# Editing a nanobody against a DUF721 protein

The starting design is a 112-residue nanobody (VHH) with no reliably predicted position on its target, a DUF721 domain-containing protein from Sunxiuqinia. Every structure and outcome here comes from computation, not from an experiment.

Target sequence: MRRSNTQKLSDILKDYIEENRLGKKLTEVDLIASWEKVVGPMIAKYTESLRINNGTLFVKSSSPALRSELVMMKEQLKARLNEQAGEDIIKEIIFR

Starting design: EVQLVESGGGLVQAGGSLRLSCVASGIKLNNFIRAWYRQPPGNERDWVATIFESDTDYADSVKGRFTVSRDNAKNTLYLQMNSLEPEDTATYYCWDFRYDIWGQGTLVTVSS

Co-folded model of the target and the binder:
Amino acid sequence: MRRSNTQKLSDILKDYIEENRLGKKLTEVDLIASWEKVVGPMIAKYTESLRINNGTLFVKSSSPALRSELVMMKEQLKARLNEQAGEDIIKEIIFR
Amino acid sequence: EVQLVESGGGLVQAGGSLRLSCVASGIKLNNFIRAWYRQPPGNERDWVATIFESDTDYADSVKGRFTVSRDNAKNTLYLQMNSLEPEDTATYYCWDFRYDIWGQGTLVTVSS
């Protein structure tokens, strides 16, 4: 591998950090975009936080009425989100 | 079976107005989230307006010109479109969140 030798461990570490930050941003953007595409901008506006961990999607909504509707549609939402992703990434959804 | 049928599209000159209707059948749910989307020729479907309970929201490009409303007695969603611009030319679709169903669309063409 041929980089200049002064572009050593510090530059490699910097590239690694930037690559991981970019990857994180793209993942968060992709998740937010998929959610908004499935539920629409209004529901996305009422979504306070959206997080995925080990196949579980955690959704926090600022509207109790909306959250009640979303809970009733949990399986449909899971199916729509996985279809949007092209694979069965989401195994469970938890609404807070 | 739940169905959505849009109507009211047509050709209109810039600056004009149209009122679109979306009649739902097979179910009557007053508080369901319903929305208008539009698909300009050769482009992706874009969100236009949503109504949920008494709350409404609009895309920035149509705020102040478009108004979404509903008539629960007629199970109908409306989109009043004023001050139409050529950029508003699109097929307009009604969408119901709960059933994830779309109507067949109604074409609006705004001539300059």
């Amino acid at each position: 591998m041929r980089r200049s030798n002064t572009q050593k461990l510090s530059d490699i570490l910097k590239d690694y950090i930037e690559e991981n930050r970019l990857g994180k941003k793209l993942t968060e953007v992709d998740l937010i975009a998929s959610w908004e595409k499935v539920v629409g901008p209004m529901i996305a506006k009422y979504t306070e936080s959206l997080r995925i961990n080990n196949g579980t999607l955690f959704v926090k909504s600022s509207s109790p009425a909306l959250r009640s509707e979303l809970v009733m549609m949990k399986e449909q939402l899971k199916a729509r989100l996985n279809e949007q992703a092209g694979e069965d990434i989401i195994k469970e959804i938890i609404f807070r | 079976e739940v169905q959505l049928v849009e109507s009211g599209g047509g050709l209109v000159q810039a600056g004009g107005s149209l009122r679109l209707s979306c009649v739902a059948s097979g179910i009557k749910l007053n508080n369901f989230i319903r929305a208008w989307y539009r698909q300009p020729p050769g482009n992706e479907r874009d969100w236009v307006a949503t109504i949920f309970e008494s709350d409404t929201d609009y895309a920035d490009s149509v705020k102040g010109r478009f108004t979404v409303s509903r008539d629960n007695a007629k199970n109908t969603l409306y989109l009043q479109m004023n001050s139409l611009e050529p950029e508003d030319t699109a097929t307009y679709y009604c969408w119901d969140f709960r059933y994830d169903i779309w109507g067949q669309g109604t074409l609006v063409t705004v001539s300059s």

Residues are numbered sequentially along each chain, not by an antibody scheme. Each step edits the parent, the best design so far.

## Step 1: W95R/R98Q

W95R/R98Q is evaluated for its effect on predicted binding, and the call is unfavorable. The binder's CDR3 trades an aromatic ring for a positive charge at position 95 and loses a charge at 98. Neither design is placed reliably, so contacts cannot explain the difference. The starting design remains the parent.

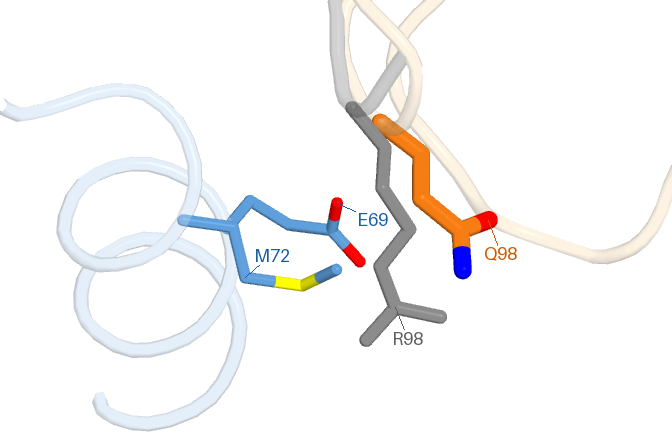
R98Q near target Glu69 and Met72, with the old binder overlaid on the new pose (old side chain gray, new orange, target residues blue). Dashes in these pictures mark polar contacts in a single prediction; the description keeps to bonds found in a majority of the models.

## Step 2: I33V/D55E

For predicted binding, I33V/D55E is beneficial. The binder now has a well-defined position: Val33 in CDR1 rests against target Ile43, and Glu55 in CDR2 hydrogen-bonds to target Tyr46. Glutamate's extra methylene may help it reach the tyrosine hydroxyl, while valine offers a compact nonpolar surface. Neither edit can be credited alone, and both are carried forward.

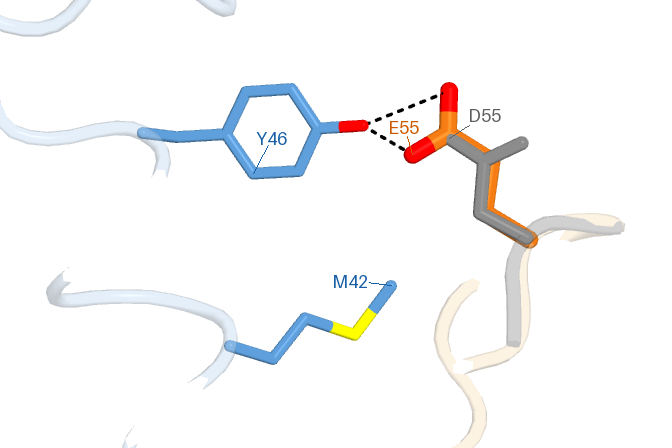
D55E beside target Met42 and Tyr46.

## Step 3: F97V/D100A

With F97V/D100A in place, the binder is predicted to fall far below the parent. The parent's Phe97 lies against target Val39, Ile43, Glu69, Leu70, Met73 and Leu77, a mostly hydrophobic patch. Target Arg80 hydrogen-bonds to its backbone and forms a salt bridge with binder Asp100. Shrinking both side chains probably sacrifices packing and charge pairing. The variant has no dependable placement and is dropped.

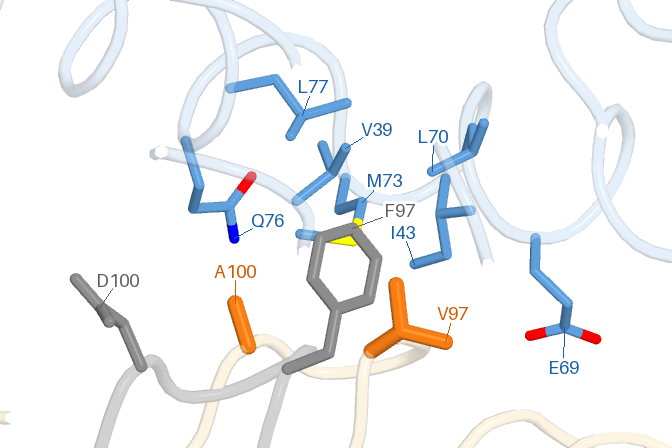
F97V/D100A with target Val39, Ile43, Leu70 and Met73.

## Step 4: F52I/F97L

The F52I/F97L variant is expected to be less able to bind the target. The parent's Phe52, in CDR2, contacts target Met42, Ala65 and Leu66. Both replacements are hydrophobic, yet the binder's position becomes uncertain, suggesting that a flat ring matters at one or both sites. The parent stays.

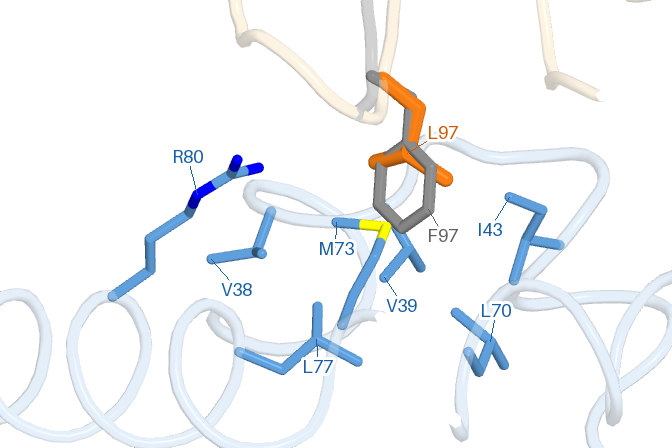
F97L among target Val39, Ile43, Leu70 and Met73.

## Step 5: V33P/F52N

The computed call on V33P/F52N is unfavorable. Proline constrains the binder's backbone where Val33 meets target Ile43, and asparagine offers a polar amide to the nonpolar partners of binder Phe52. Either could hurt, but the variant is not placed clearly enough to tell. Neither edit is kept.

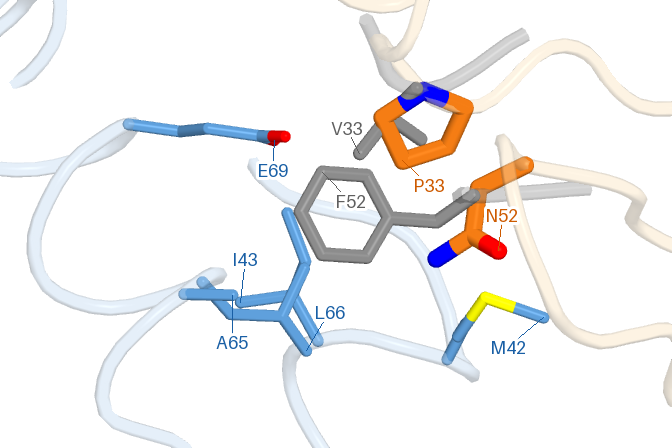
V33P/F52N with target Met42, Ile43, Ala65 and Leu66.

## Step 6: W95A

For modelled binding, W95A is very harmful. The parent's Trp95 leans on target Val39; cutting it to a methyl group leaves no convincing complex. This lone edit isolates the importance of the tryptophan, whose bulk may both cover the target and brace CDR3. Trp95 is retained.

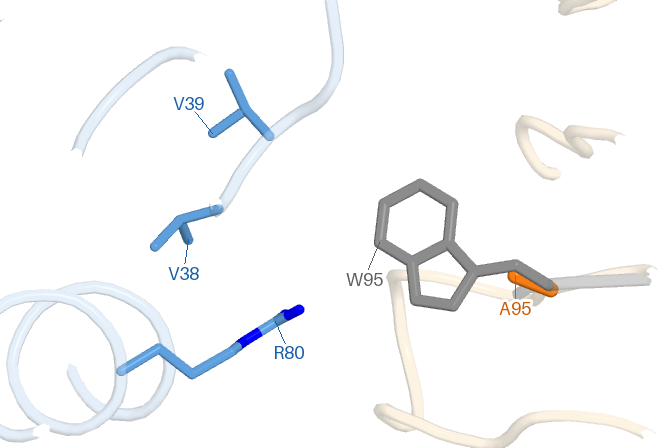
W95A overlaid on the parent's pose, near target Val38, Val39 and Arg80.

## Step 7: F32L/W95K

With F32L/W95K, the binder is predicted to underperform the parent by a wide margin. In the parent, Phe32 of CDR1 contacts target Glu69, and Trp95 covers target Val39. A flexible, charged lysine seems a poor substitute on that nonpolar surface, although F32L may contribute. The variant cannot be positioned reliably and is discarded.

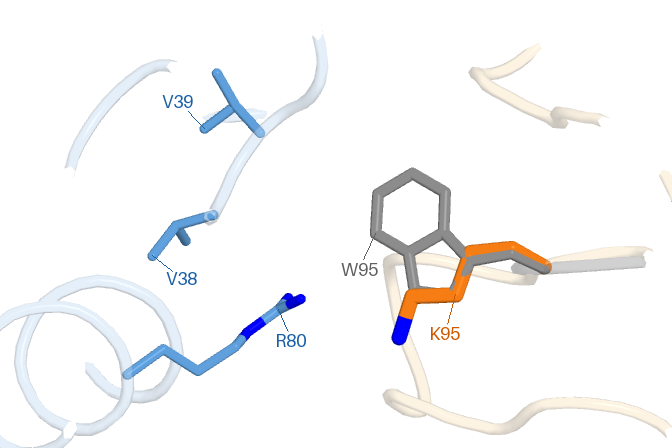
W95K superimposed on the parent's pose, with target Val38, Val39 and Arg80.

## Step 8: T56V/F97Y

T56V/F97Y is expected to leave the binder much less able to bind. The parent's Thr56 only grazes target Met42, whereas its Phe97 is surrounded by hydrophobic side chains. Tyrosine's hydroxyl could be costly to bury there, but the paired edit and an unresolved placement leave this an inference. The parent stands.

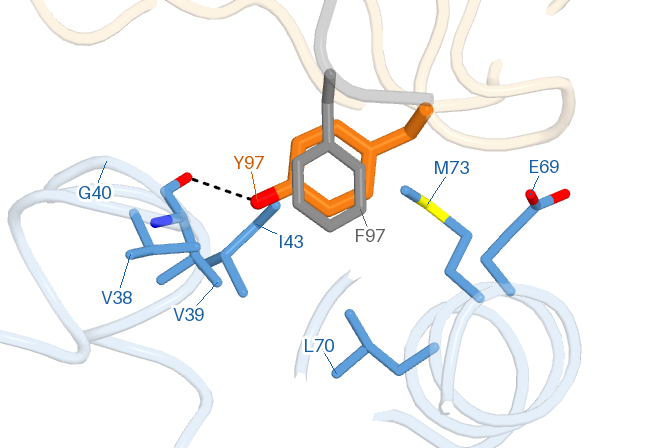
F97Y among target Val39, Ile43, Leu70 and Met73.

## Step 9: V33F/F97N

V33F/F97N is assessed for predicted binding, and the call is strongly unfavorable. A ring at binder position 33 may crowd target Ile43, while the small, polar Asn97 is ill suited to the hydrophobic patch. No clear arrangement emerges, and both edits are dropped.

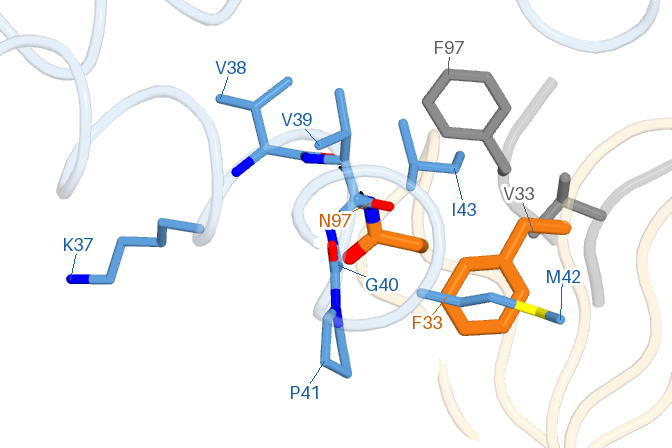
V33F/F97N with the target stretch from Lys37 to Ile43.

## Step 10: F97H/R98Y

For computed binding, F97H/R98Y is very damaging. The parent's Phe97 and Arg98 both lie against target Met73. Histidine keeps a ring but is smaller and more polar, and tyrosine replaces a flexible, charged chain with a rigid ring. The variant's contacts are too uncertain to separate these effects, and it is set aside.

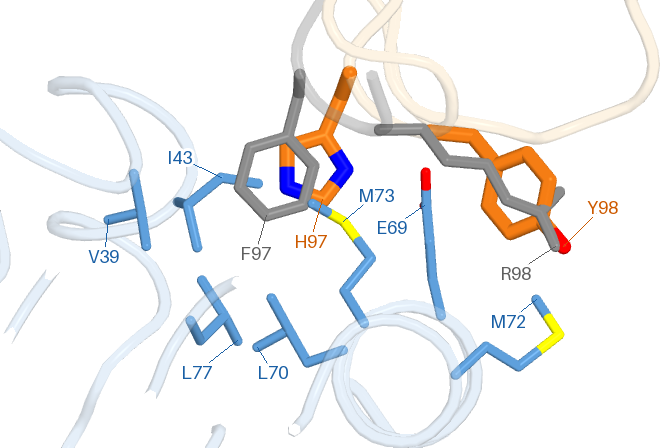
F97H/R98Y near target Ile43, Glu69, Leu70 and Met73.

## Step 11: R98Y/D100E

With R98Y/D100E in place, the binder is predicted to trail far behind the parent. Glutamate preserves the charge that pairs binder Asp100 with target Arg80, yet the binder loses its defined position. The longer acid, or tyrosine beside target Met73, may fit poorly. The parent is unchanged.

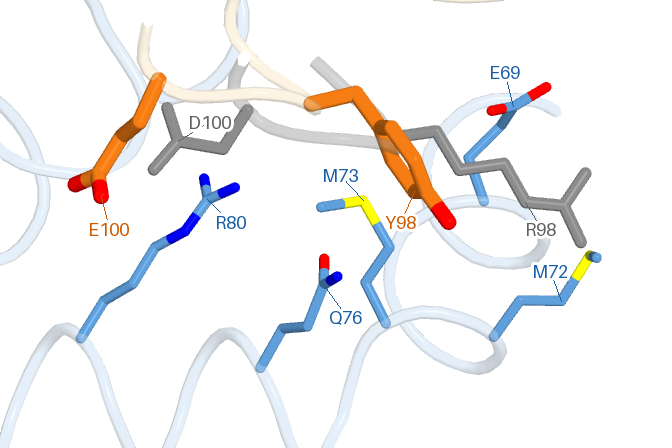
R98Y/D100E near target Met72, Met73, Gln76 and Arg80.

## Step 12: T50K/F97D

The T50K/F97D variant is expected to bind far less well. The parent's Thr50, in CDR2, contacts target Met42, so both edits put charges where the binder meets nonpolar side chains. Stripping water from those charges is probably costly. No trustworthy complex results, and neither edit is kept.

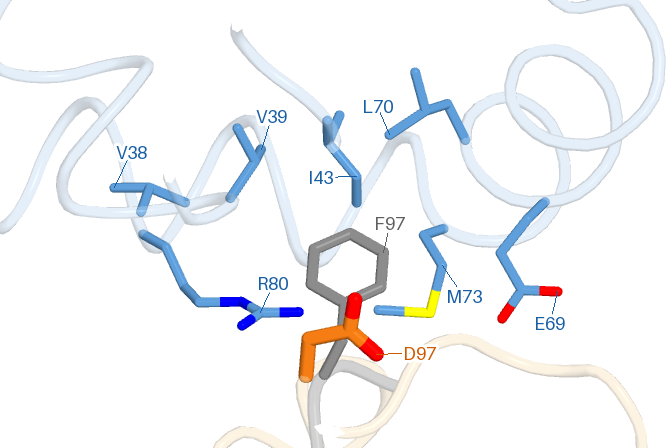
F97D overlaid on the parent's pose, among target Val39, Ile43, Leu70 and Met73.

## Step 13: V33P/F97I

The predicted effect of V33P/F97I is strongly unfavorable. Branched isoleucine may not fill the space of the binder's Phe97 ring, and proline may distort CDR1 beside target Ile43. With the variant's position uncertain, neither explanation is established. The parent stays.

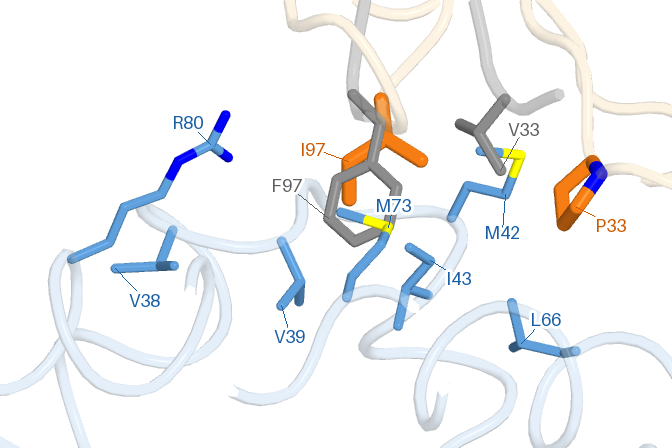
V33P/F97I with target Val39, Met42, Ile43 and Met73.

## Step 14: E53R/D100N

For predicted binding, E53R/D100N is beneficial. Binder Glu53 hardly reaches target Ala65, whereas the longer Arg53 packs against it. Binder Asn100 gives up the salt bridge to target Arg80 but stays in contact, and binder Phe97 gains packing against that arginine. The salt bridge thus appears dispensable in this combination. Both edits are carried forward, their separate contributions unknown.

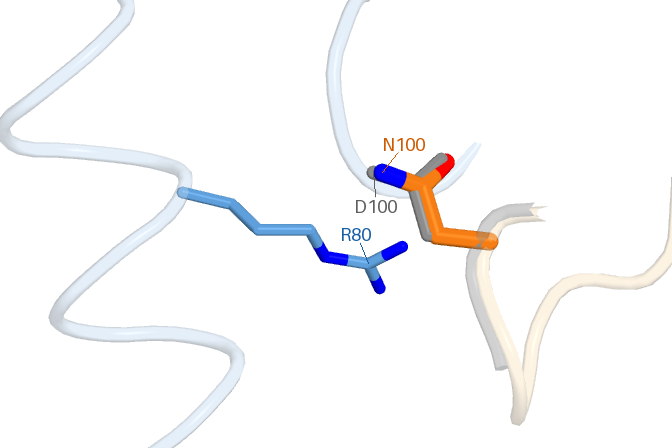
D100N beside target Arg80.

## Step 15: T50P

With T50P in place, the binder is predicted to outbind the parent. Pro50 keeps threonine's contact with target Met42 and adds target Pro41. Binder Glu55 gains a salt bridge to target Lys45 and packing against target Met42 and Tyr46, although binder Phe97 loses touch with target Leu77. Proline's rigid, nonpolar ring may seat CDR2 more snugly on this helix. The edit is kept.

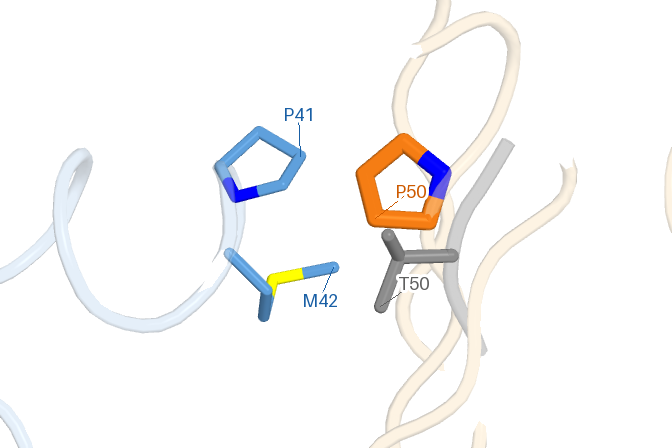
T50P beside target Pro41 and Met42.

## Step 16: F32G

F32G is expected to leave the binder better able to bind. In this parent, Phe32 only brushes target Glu69, and glycine does the same, so the contacts do not explain the gain. Removing a little-used ring might let CDR1 relax. Gly32 is carried forward.

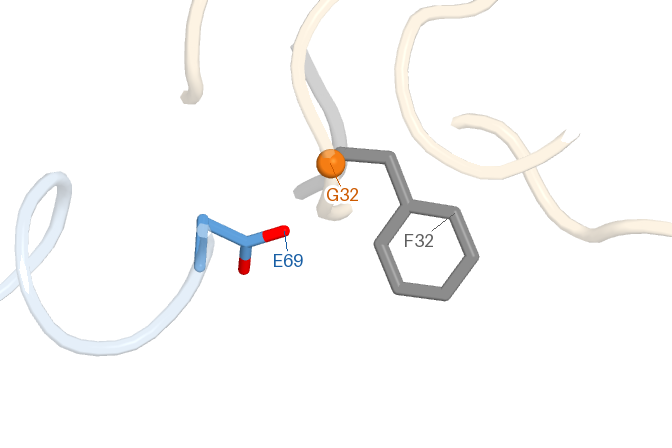
F32G near target Glu69.

## Step 17: F97L

F97L is evaluated alone, and the computed call is strongly unfavorable. Binder Leu97 contacts target Ile43, Glu69 and Met73, but loses target Val39 and Leu70 and the backbone hydrogen bond to target Arg80.

The whole binder shifts. Its Val33 leaves target Ile43 for Leu66 and Glu69, and its framework Trp47 exchanges target Glu36 and Pro41 for Met42. The phenyl ring therefore seems to hold the interface in register, which hydrophobicity alone does not achieve. The edit is dropped.

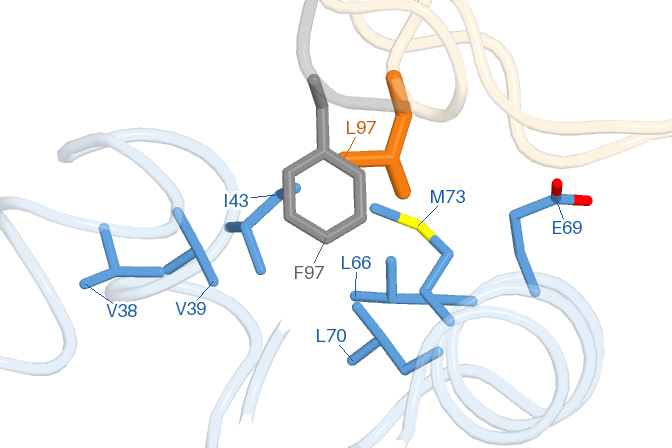
F97L among target Val39, Ile43, Glu69, Leu70 and Met73.

## The final design

The best design is that of step 16, carrying F32G/I33V/T50P/E53R/D55E/D100N. It is predicted to bind far better than the start, through a confidently modelled interface.

Final sequence: EVQLVESGGGLVQAGGSLRLSCVASGIKLNNGVRAWYRQPPGNERDWVAPIFRSETDYADSVKGRFTVSRDNAKNTLYLQMNSLEPEDTATYYCWDFRYNIWGQGTLVTVSS

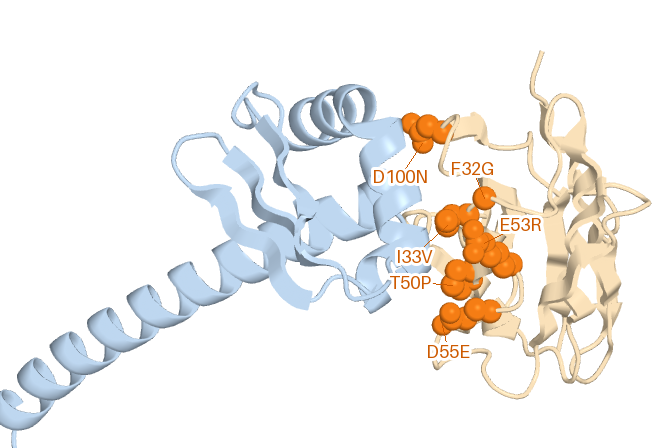
The final complex, with the target pale blue, the binder pale orange and side chains that differ from the start as orange spheres.

## What this target wants

The predictions favor aromatic side chains on the target's hydrophobic helical surface. Binder Phe97 covers target Val39, Ile43, Leu70 and Met73, and binder Trp95 covers target Val39 and Gly40; single edits support both. Binder Phe52, against target Met42, Ala65, Leu66 and Glu69, is supported only by paired edits.

Around these, they favor compact nonpolar binder residues, Val33 on target Ile43 and Pro50 on target Pro41 and Met42, and glycine over phenylalanine at position 32. Polar contacts complete the site. Binder Glu55 and Asp57 pair with target Lys45, Glu55 hydrogen-bonds to target Tyr46, and binder Trp47 to target Glu36. Target Arg80 meets binder Asn100 and the backbone of binder Phe97 and Arg98.

The predictions argue against shrinking binder Trp95 or replacing binder Phe97, even with leucine. Variants with charged or polar residues at those positions, proline or phenylalanine at 33, or tyrosine at 98 also fare worse, though always alongside another edit.